Substitutions in a minibinder against phosphoglycerate mutase

A tryptophan, set in a helix near a tyrosine and a pair of methionines, is the landmark of the site considered here on a Planctomycetota phosphoglycerate mutase (2,3-diphosphoglycerate-dependent). The binder is a 69-residue protein that faces this site mainly with its third helix. All structures and binding effects below are model predictions, and experiments might show otherwise.

Target sequence: MSRTVTLVRHPPVADSIVGFCYGASDVPLGPEGIAVARELVVILSQRSVTRIVHTGLSRTAVVAEGLAERIGIPTVADFRLRERHFGTWELRRWDDIYAETGEEMMGIIQAPDSWRPPGGETLFEMRDRALAWYHELPADGHSIAIAHGGPIAAILGTLQGVPAAEWVKLIPRPGQIVSIS

Starting binder: MKKKFKFSEEEKKLISLASKILIEVYGEEGEKFLEKIEEEREKFKNSKDFAYFYIYKFFKFLFFDDPEF

Computed backbone of the complex, before any changes:
């Protein structure tokens, strides 16, 4: 098999949203994030690319659409690569959620197969949809996906045999490019 | 750090994982963030509340790129 997969974590979001739980909610890039997106388009355009994927959220689509326009191949959305859905916690400040829920919040890390925020996903539910995308990729070519920290870490951790509790060490920084050969 | 807590085994595992990641992956930035967490130790009455604060701040650091408290 001679395929290449490149995963990119979207650039920084707007300052007004920093500190909020935004998960699968559609929140915009800030000015710094837009600048990083432009840099990413230039860097990624220098590679041989056959597929460009984003998650349907604007913070990933801006990069993917810019790249698509620059190199002349289309981009498509795949919702399976979206960040973990945090249900009723979305668009609330993490500090407020923590103050209200305390130790229940530890389920994010401690119970990956069973705990979910109300109306949201477990860690493993998010992992499973991201892996479904990864395993359905064509056997050749170079796929670039602009996605989010959680799904990227879950894919990398699963492929490397890392226990789920340690996937947090695999979360890329905003705008970081990670390649899988 | 003047207060000593008797952490449960689960608390120890979580704190050790968090501190190791901050140091090994983030270097000086992670060490500075750990120092900020440890500065808050005296505000907590028991190990459970401090351990959860520790893990929460670690989680915030990783997911939000927000080094502020």
């Amino acid at each position: 098999m001679s395929r290449t997969v490149t995963l990119v974590r979207h650039p920084p979001v707007a300052d007004s949203i920093v500190g909020f739980c935004y998960g699968a909610s559609d929140v915009p890039l800030g000015p710094e994030g837009i600048a990083v997106a432009r840099e990413l388009v230039v860097i990624l355009s220098q590679r041989s690319v056959t597929r460009i994927v984003h998650t349907g959220l604007s913070r990933t689509a801006v990069v993917a659409e810019g790249l698509a326009e620059r190199i002349g191949i289309p981009t498509v959305a795949d919702f399976r690569l979206r960040e973990r859905h945090f249900g009723t916690w979305e668009l609330r400040r993490w500090d407020d959620i923590y103050a209200e829920t305390g130790e229940e919040m530890m389920g994010i890390i401690q119970a990956p197969d069973s705990w979910r925020p109300p109306g949201g996903e477990t860690l493993f539910e998010m992992r499973d949809r991201a892996l479904a995308w990864y395993h359905e990729l064509p056997a050749d070519g170079h796929s670039i996906a602009i996605a989010h920290g959680g799904p990227i870490a879950a894919i990398l951790g699963t492929l490397q045999g890392v226990p789920a509790a340690e996937w947090v060490k695999l979360i890329p920084r905003p705008g970081q490019i990670v390649s899988i050969s | 750090m003047k207060k000593k807590f008797k952490f449960s085994e689960e608390e120890k595992k979580l704190i050790s994982l968090a501190s190791k990641i901050l140091i090994e992956v983030y270097g000086e930035e992670g060490e500075k963030f750990l120092e900020k967490i440890e500065e808050e130790r005296e505000k907590f009455k028991n190990s459970k509340d401090f351990a959860y604060f520790y893990i929460y701040k670690f989680f915030k650091f990783l997911f939000f790129d927000d080094p502020e408290f």

Each variant is compared with the parent sequence, meaning the best design so far, and every substitution is in the binder.

(1) Y52D and Y56K place charges in the third helix, where Tyr52 rests against the target's Glu103 and Met106. Tyr56 lies against target Trp94, Tyr98 and Met105, and hydrogen-bonds to Asp95 and the backbone of Trp94 and Asp95. The pair is predicted to be damaging. No reliable complex emerges, plausibly because charged groups suit this largely nonpolar patch poorly.

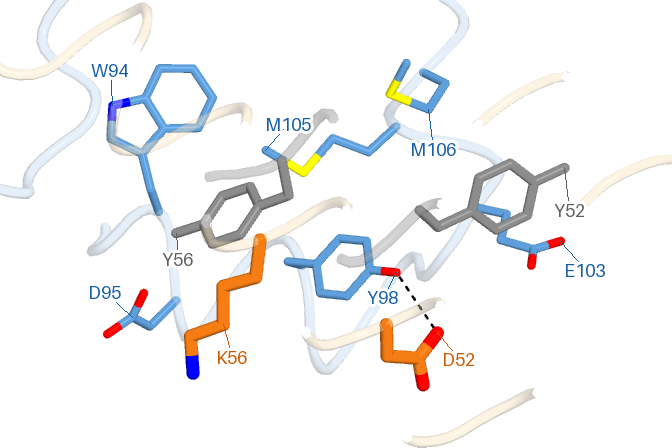
Y52D and Y56K by target Trp94, Tyr98, Glu103 and Met106, with old side chains gray, new ones orange and target residues blue. Only one of the repeated predictions is pictured each time, with dashes for its possible hydrogen bonds; the text follows the consensus of the predictions, so the two can differ.

(2) I55Q replaces an isoleucine that contacts the target's Met106, while Y56V removes the ring beside target Trp94. Computed binding goes down sharply, and the binder has no dependable placement. Glutamine is more polar than isoleucine and valine much shorter than tyrosine, so either could weaken the packing.

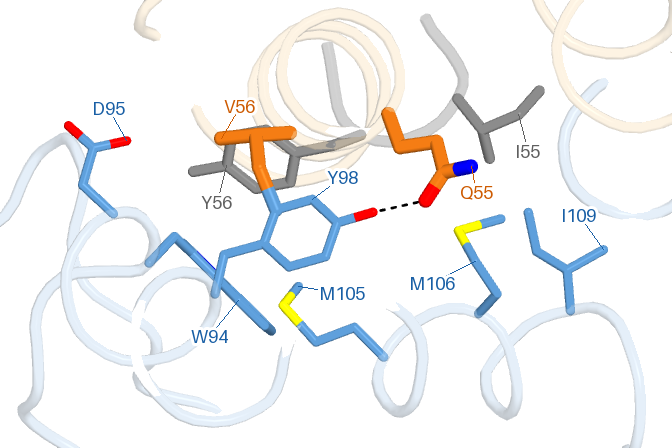
I55Q and Y56V near target Trp94, Tyr98, Met106 and Ile109.

(3) In the second helix, E29L removes a glutamate that forms a salt bridge with the target's Arg173. This is computed to be unfavorable. The binding mode becomes uncertain, which leaves open whether the cause is the missing charge or the added hydrophobic group.

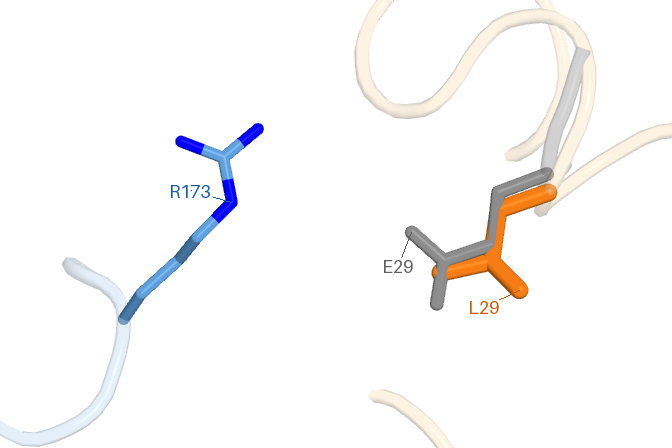
E29L beside target Arg173.

(4) L14T shortens a first-helix leucine that leans on the target's Gln110. The substitution is predicted to be tolerated. Threonine makes no lasting contact, and the backbone hydrogen bond from binder Phe63 to target Arg9 also disappears, suggesting that neither interaction contributes much here. The parent sequence is retained.

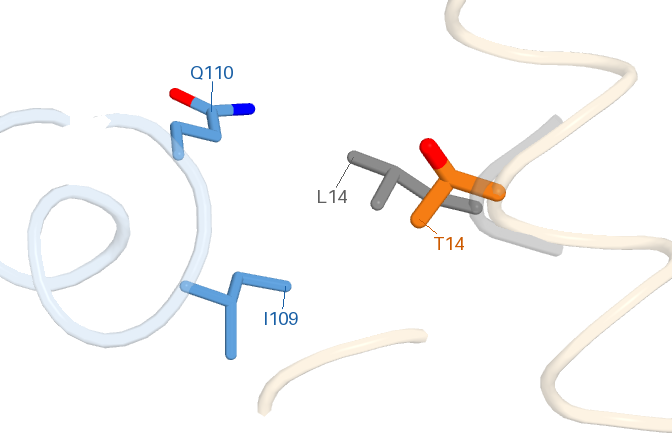
L14T near target Ile109 and Gln110.

(5) Y56I puts a branched aliphatic group in place of the ring beside target Trp94 and Tyr98, and F58Y adds a hydroxyl to a phenylalanine touching target Val168. The result is a large predicted loss, with no trustworthy pose. Hydrophobicity alone may be insufficient at position 56, although the new hydroxyl could share the blame.

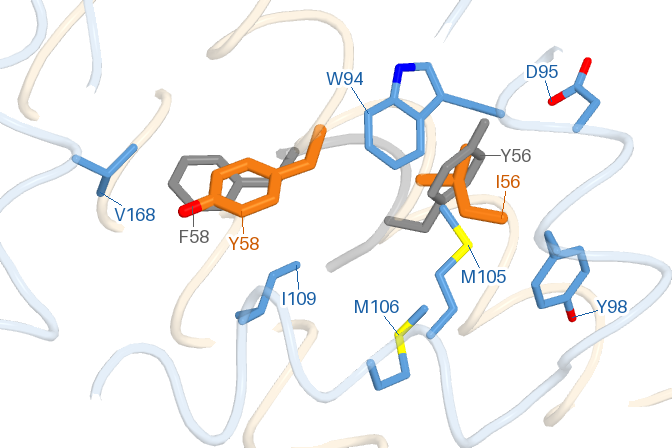
Y56I and F58Y among target Trp94, Tyr98, Met105 and Val168.

(6) Y56K alone exchanges the tyrosine that contacts target Trp94, Asp95, Tyr98 and Met105 for lysine. It is predicted to diminish binding, and the complex is again poorly defined. Lysine could in principle pair with Asp95, but the tyrosine's combination of a flat ring and a hydroxyl appears hard to replace.

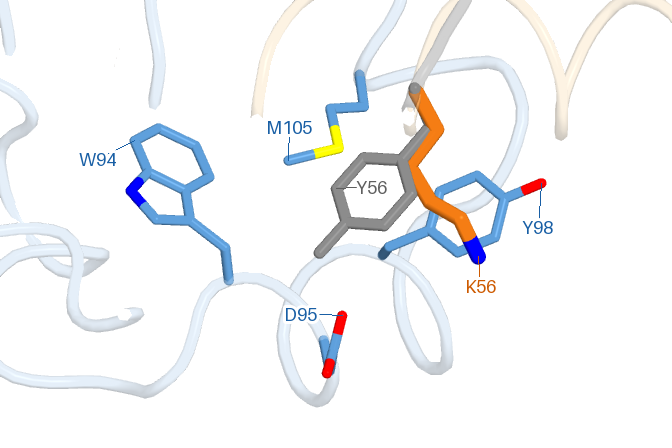
Y56K laid onto the parent's pose, with target Trp94, Asp95, Tyr98 and Met105.

(7) L17S and Y52S introduce serines for a first-helix leucine that grazes target Ala165 and Glu166 and for the tyrosine against target Glu103 and Met106. Computed binding goes down. Ser17 has no persistent partner, and Ser52 only brushes the target. Binder Phe59 gains contact with target Phe86, but binder Tyr56 loses its hydrogen bond to the Trp94 backbone. Serine's polarity or weak helix preference could matter at either position.

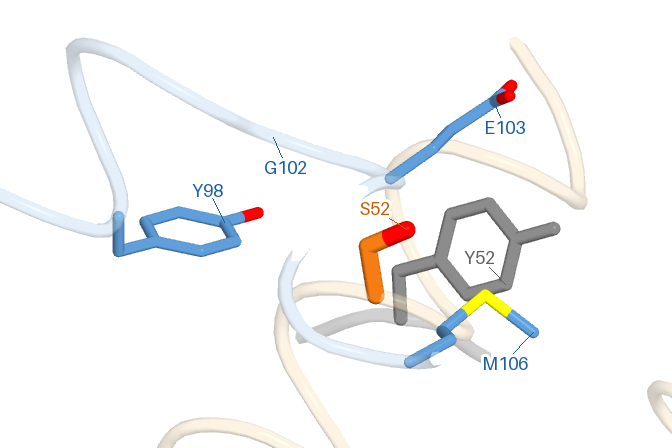
Y52S facing target Tyr98, Gly102, Glu103 and Met106.

(8) E29K reverses the charge of the glutamate paired with the target's Arg173. Predicted binding is essentially unchanged, and the variant is set aside. Lysine finds no steady partner on the target, so the salt bridge appears dispensable.

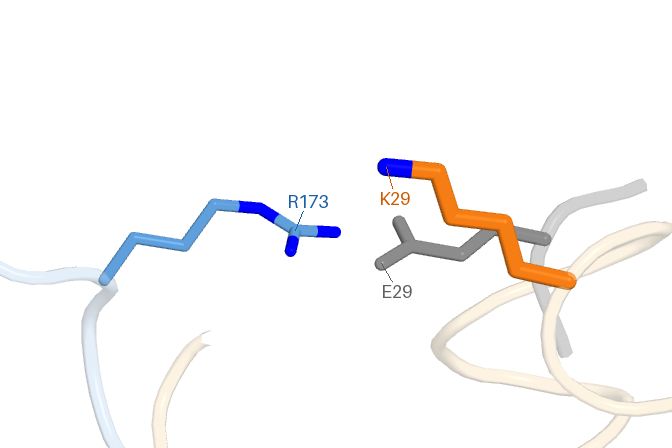
E29K near target Arg173.

(9) E29Q swaps the same partner of target Arg173 for a neutral amide. This is predicted to be tolerated, without displacing the parent sequence. Glutamine also makes no regular contact. Taken together, the variants at position 29 suggest that it needs to be polar more than it needs to be negative.

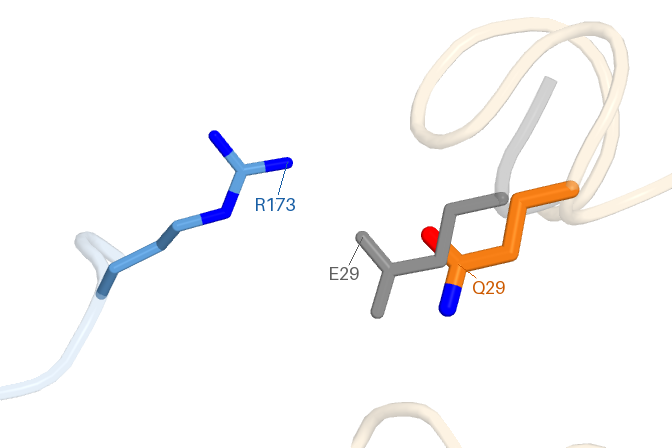
E29Q shown with target Arg173.

(10) F53R alters a third-helix residue whose backbone hydrogen-bonds to the target's Tyr98. It is computed to be strongly unfavorable, and no credible binding mode remains. Arginine has the same backbone, so that bond does not readily explain the result; the ring may instead support the binder's fold or its fit beside Tyr98.

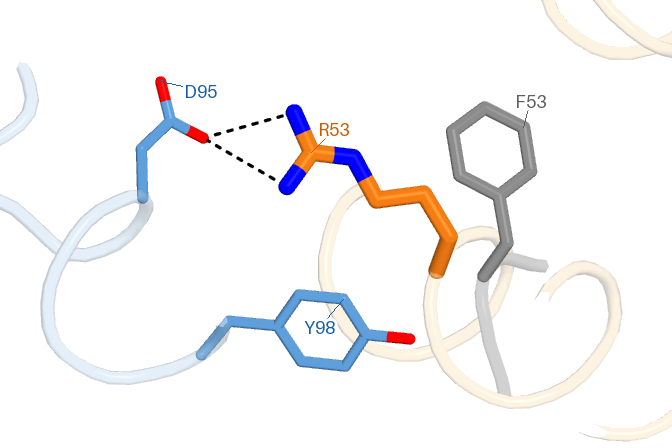
F53R near target Asp95 and Tyr98.

(11) With Y52L, an aliphatic side chain replaces the tyrosine lying against target Glu103 and Met106. Computed binding holds level, and the parent sequence stays. Leucine keeps those contacts and reaches target Tyr98 and Gly102, while the backbone bond from binder Phe53 to Tyr98 is lost. An aromatic ring seems unnecessary here.

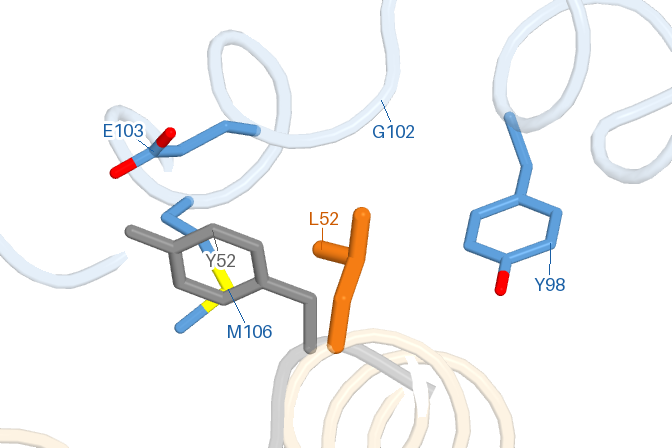
Y52L against target Tyr98, Gly102, Glu103 and Met106.

(12) D49E lengthens an acidic residue that just reaches target Tyr98. Further along the third helix, F63Y adds a hydroxyl to a residue that touches target Ile171 and hydrogen-bonds through its backbone to target Arg9. The combination is predicted to be advantageous and becomes the parent sequence. Glu49 remains marginal, and Tyr63 keeps the Ile171 contact but not the Arg9 bond. These contacts do not explain the gain or assign it to either substitution.

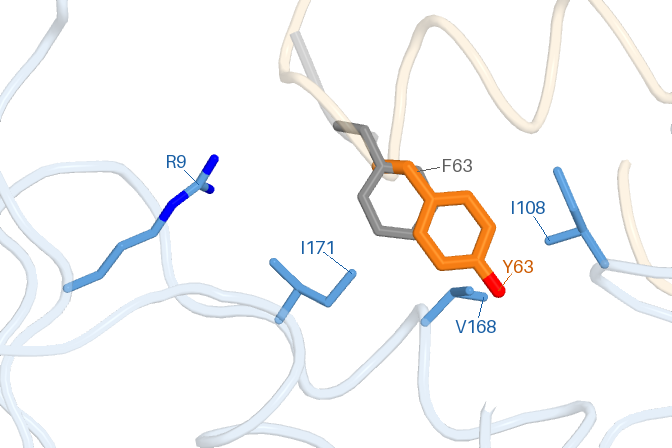
F63Y among target Arg9, Ile108, Val168 and Ile171.

(13) E49Y places a large ring where the new glutamate only skims the target's Tyr98. A large predicted loss follows, and the binder cannot be placed with confidence. So slight an original contact offers no explanation, though a polar, acidic residue may help stabilize this part of the helix.

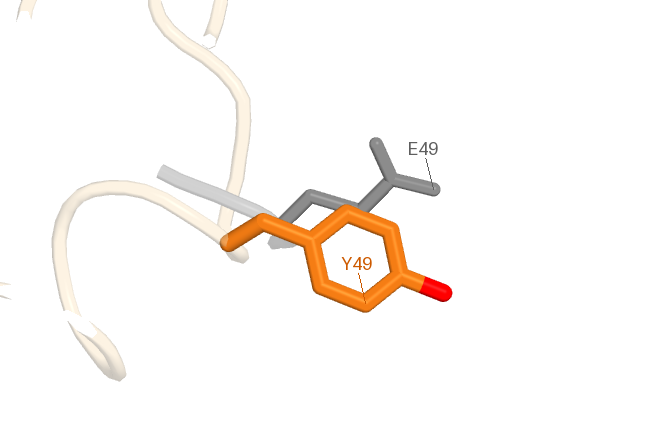
E49Y, with no target residue close enough to be drawn.

(14) Y26R changes a first-helix tyrosine that rests on the target's Arg173. It is predicted to boost binding and is carried forward. The new arginine sits near Arg173, where like charges would ordinarily repel. Elsewhere, binder Ile21, Phe59 and Asp66 gain contacts with target Glu166, Ile109 and Gly19, respectively, so the benefit may come from a shift in how the binder sits.

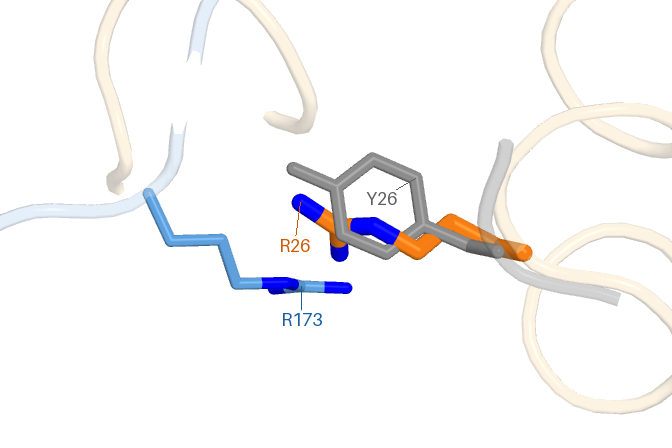
Y26R next to target Arg173.

(15) Y52F removes only the hydroxyl from the tyrosine contacting target Glu103 and Met106. There is no appreciable predicted change, so the parent sequence is kept. Phenylalanine also touches target Tyr98, Gly102 and Met105, while binder Phe53 loses its backbone bond to Tyr98. As with leucine, broader contact brings no evident benefit.

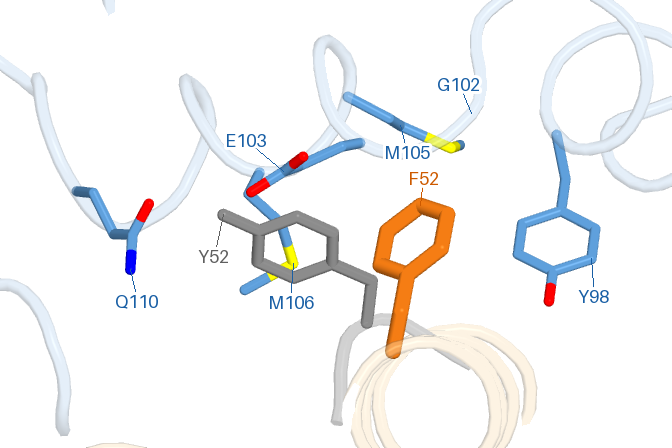
Y52F near target Tyr98, Gly102, Glu103, Met105 and Met106.

(16) Y52A cuts the same tyrosine, beside target Glu103 and Met106, back to a methyl group. This gives a large predicted gain, and the variant becomes the parent sequence. Alanine touches only Glu103, but binder Leu14 now meets target Met106 and Gln110, and binder Lys48 packs against Glu103. Binder Phe53 and Tyr56 lose hydrogen bonds to target Tyr98 and the Asp95 backbone, respectively, and binder Phe59 leaves target Ile109. A small, nonpolar, helix-favoring residue may let its neighbors settle closer. Serine is also small, but is polar and was tested only alongside L17S.

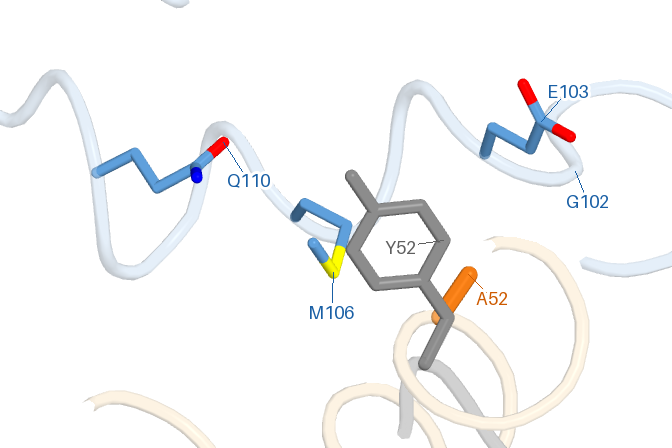
Y52A near target Gly102, Glu103, Met106 and Gln110.

(17) Y63F removes the hydroxyl from Tyr63, which in the current parent hydrogen-bonds to target Glu83 and lies against Glu83, Phe86, Gly150 and Ile171. The reversion is predicted to be severely damaging. Phenylalanine loses the Glu83 bond and the Gly150 contact, while touching target Trp94 and regaining the backbone bond to Arg9. Binder Lys57 and Lys60 form salt bridges with target Asp95, but binder Leu14, Phe59 and Lys60 each lose packing. The hydroxyl probably anchors the ring by satisfying Glu83, which suggests that F63Y contributed to the gain in variant 12.

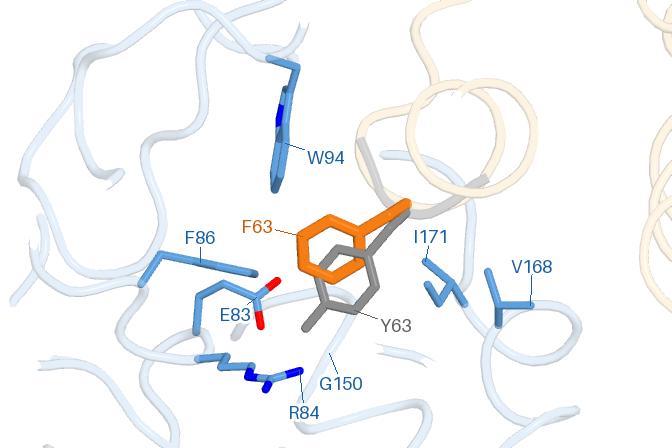
Y63F among target Glu83, Phe86, Trp94, Gly150 and Ile171.

The best design overall is variant 16, which carries Y26R, D49E, Y52A and F63Y. Its modelled interface is confident, and its predicted binding is far better than that of the start.

Final binder: MKKKFKFSEEEKKLISLASKILIEVRGEEGEKFLEKIEEEREKFKNSKEFAAFYIYKFFKFLYFDDPEF

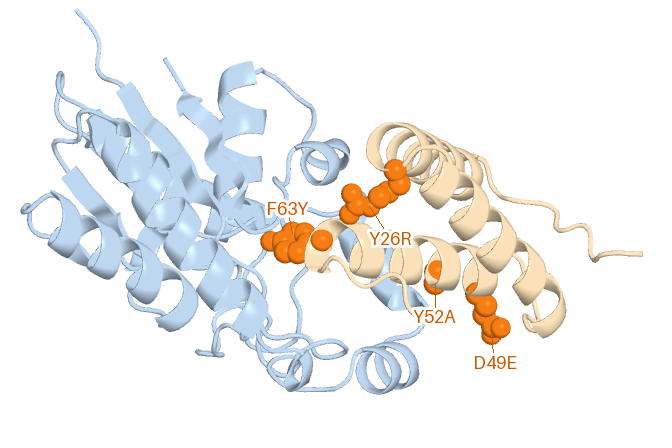
The final complex, with the target pale blue, the binder pale orange and side chains that differ from the start as orange spheres.

For this target, the predictions favor a helix that presents aromatic side chains to the surface around Trp94. Binder position 56 prefers tyrosine, packed against target Trp94, Tyr98 and Met105 and bonded to Asp95. Position 63 prefers tyrosine over phenylalanine, apparently to reach target Glu83, and Phe53 is best kept beside target Tyr98. Binder Ile55, Phe58, Phe59, Leu62 and Phe64 complete the nonpolar face in the model, although none was varied alone.

At position 52 the predictions favor alanine over leucine or an aromatic ring. On the periphery, they favor arginine at 26 and accept glutamate, glutamine or lysine at 29, with no need for a salt bridge to target Arg173. The choices they disfavor are leucine at 29, tyrosine at 49, arginine at 53, phenylalanine at 63 and every tested replacement of Tyr56.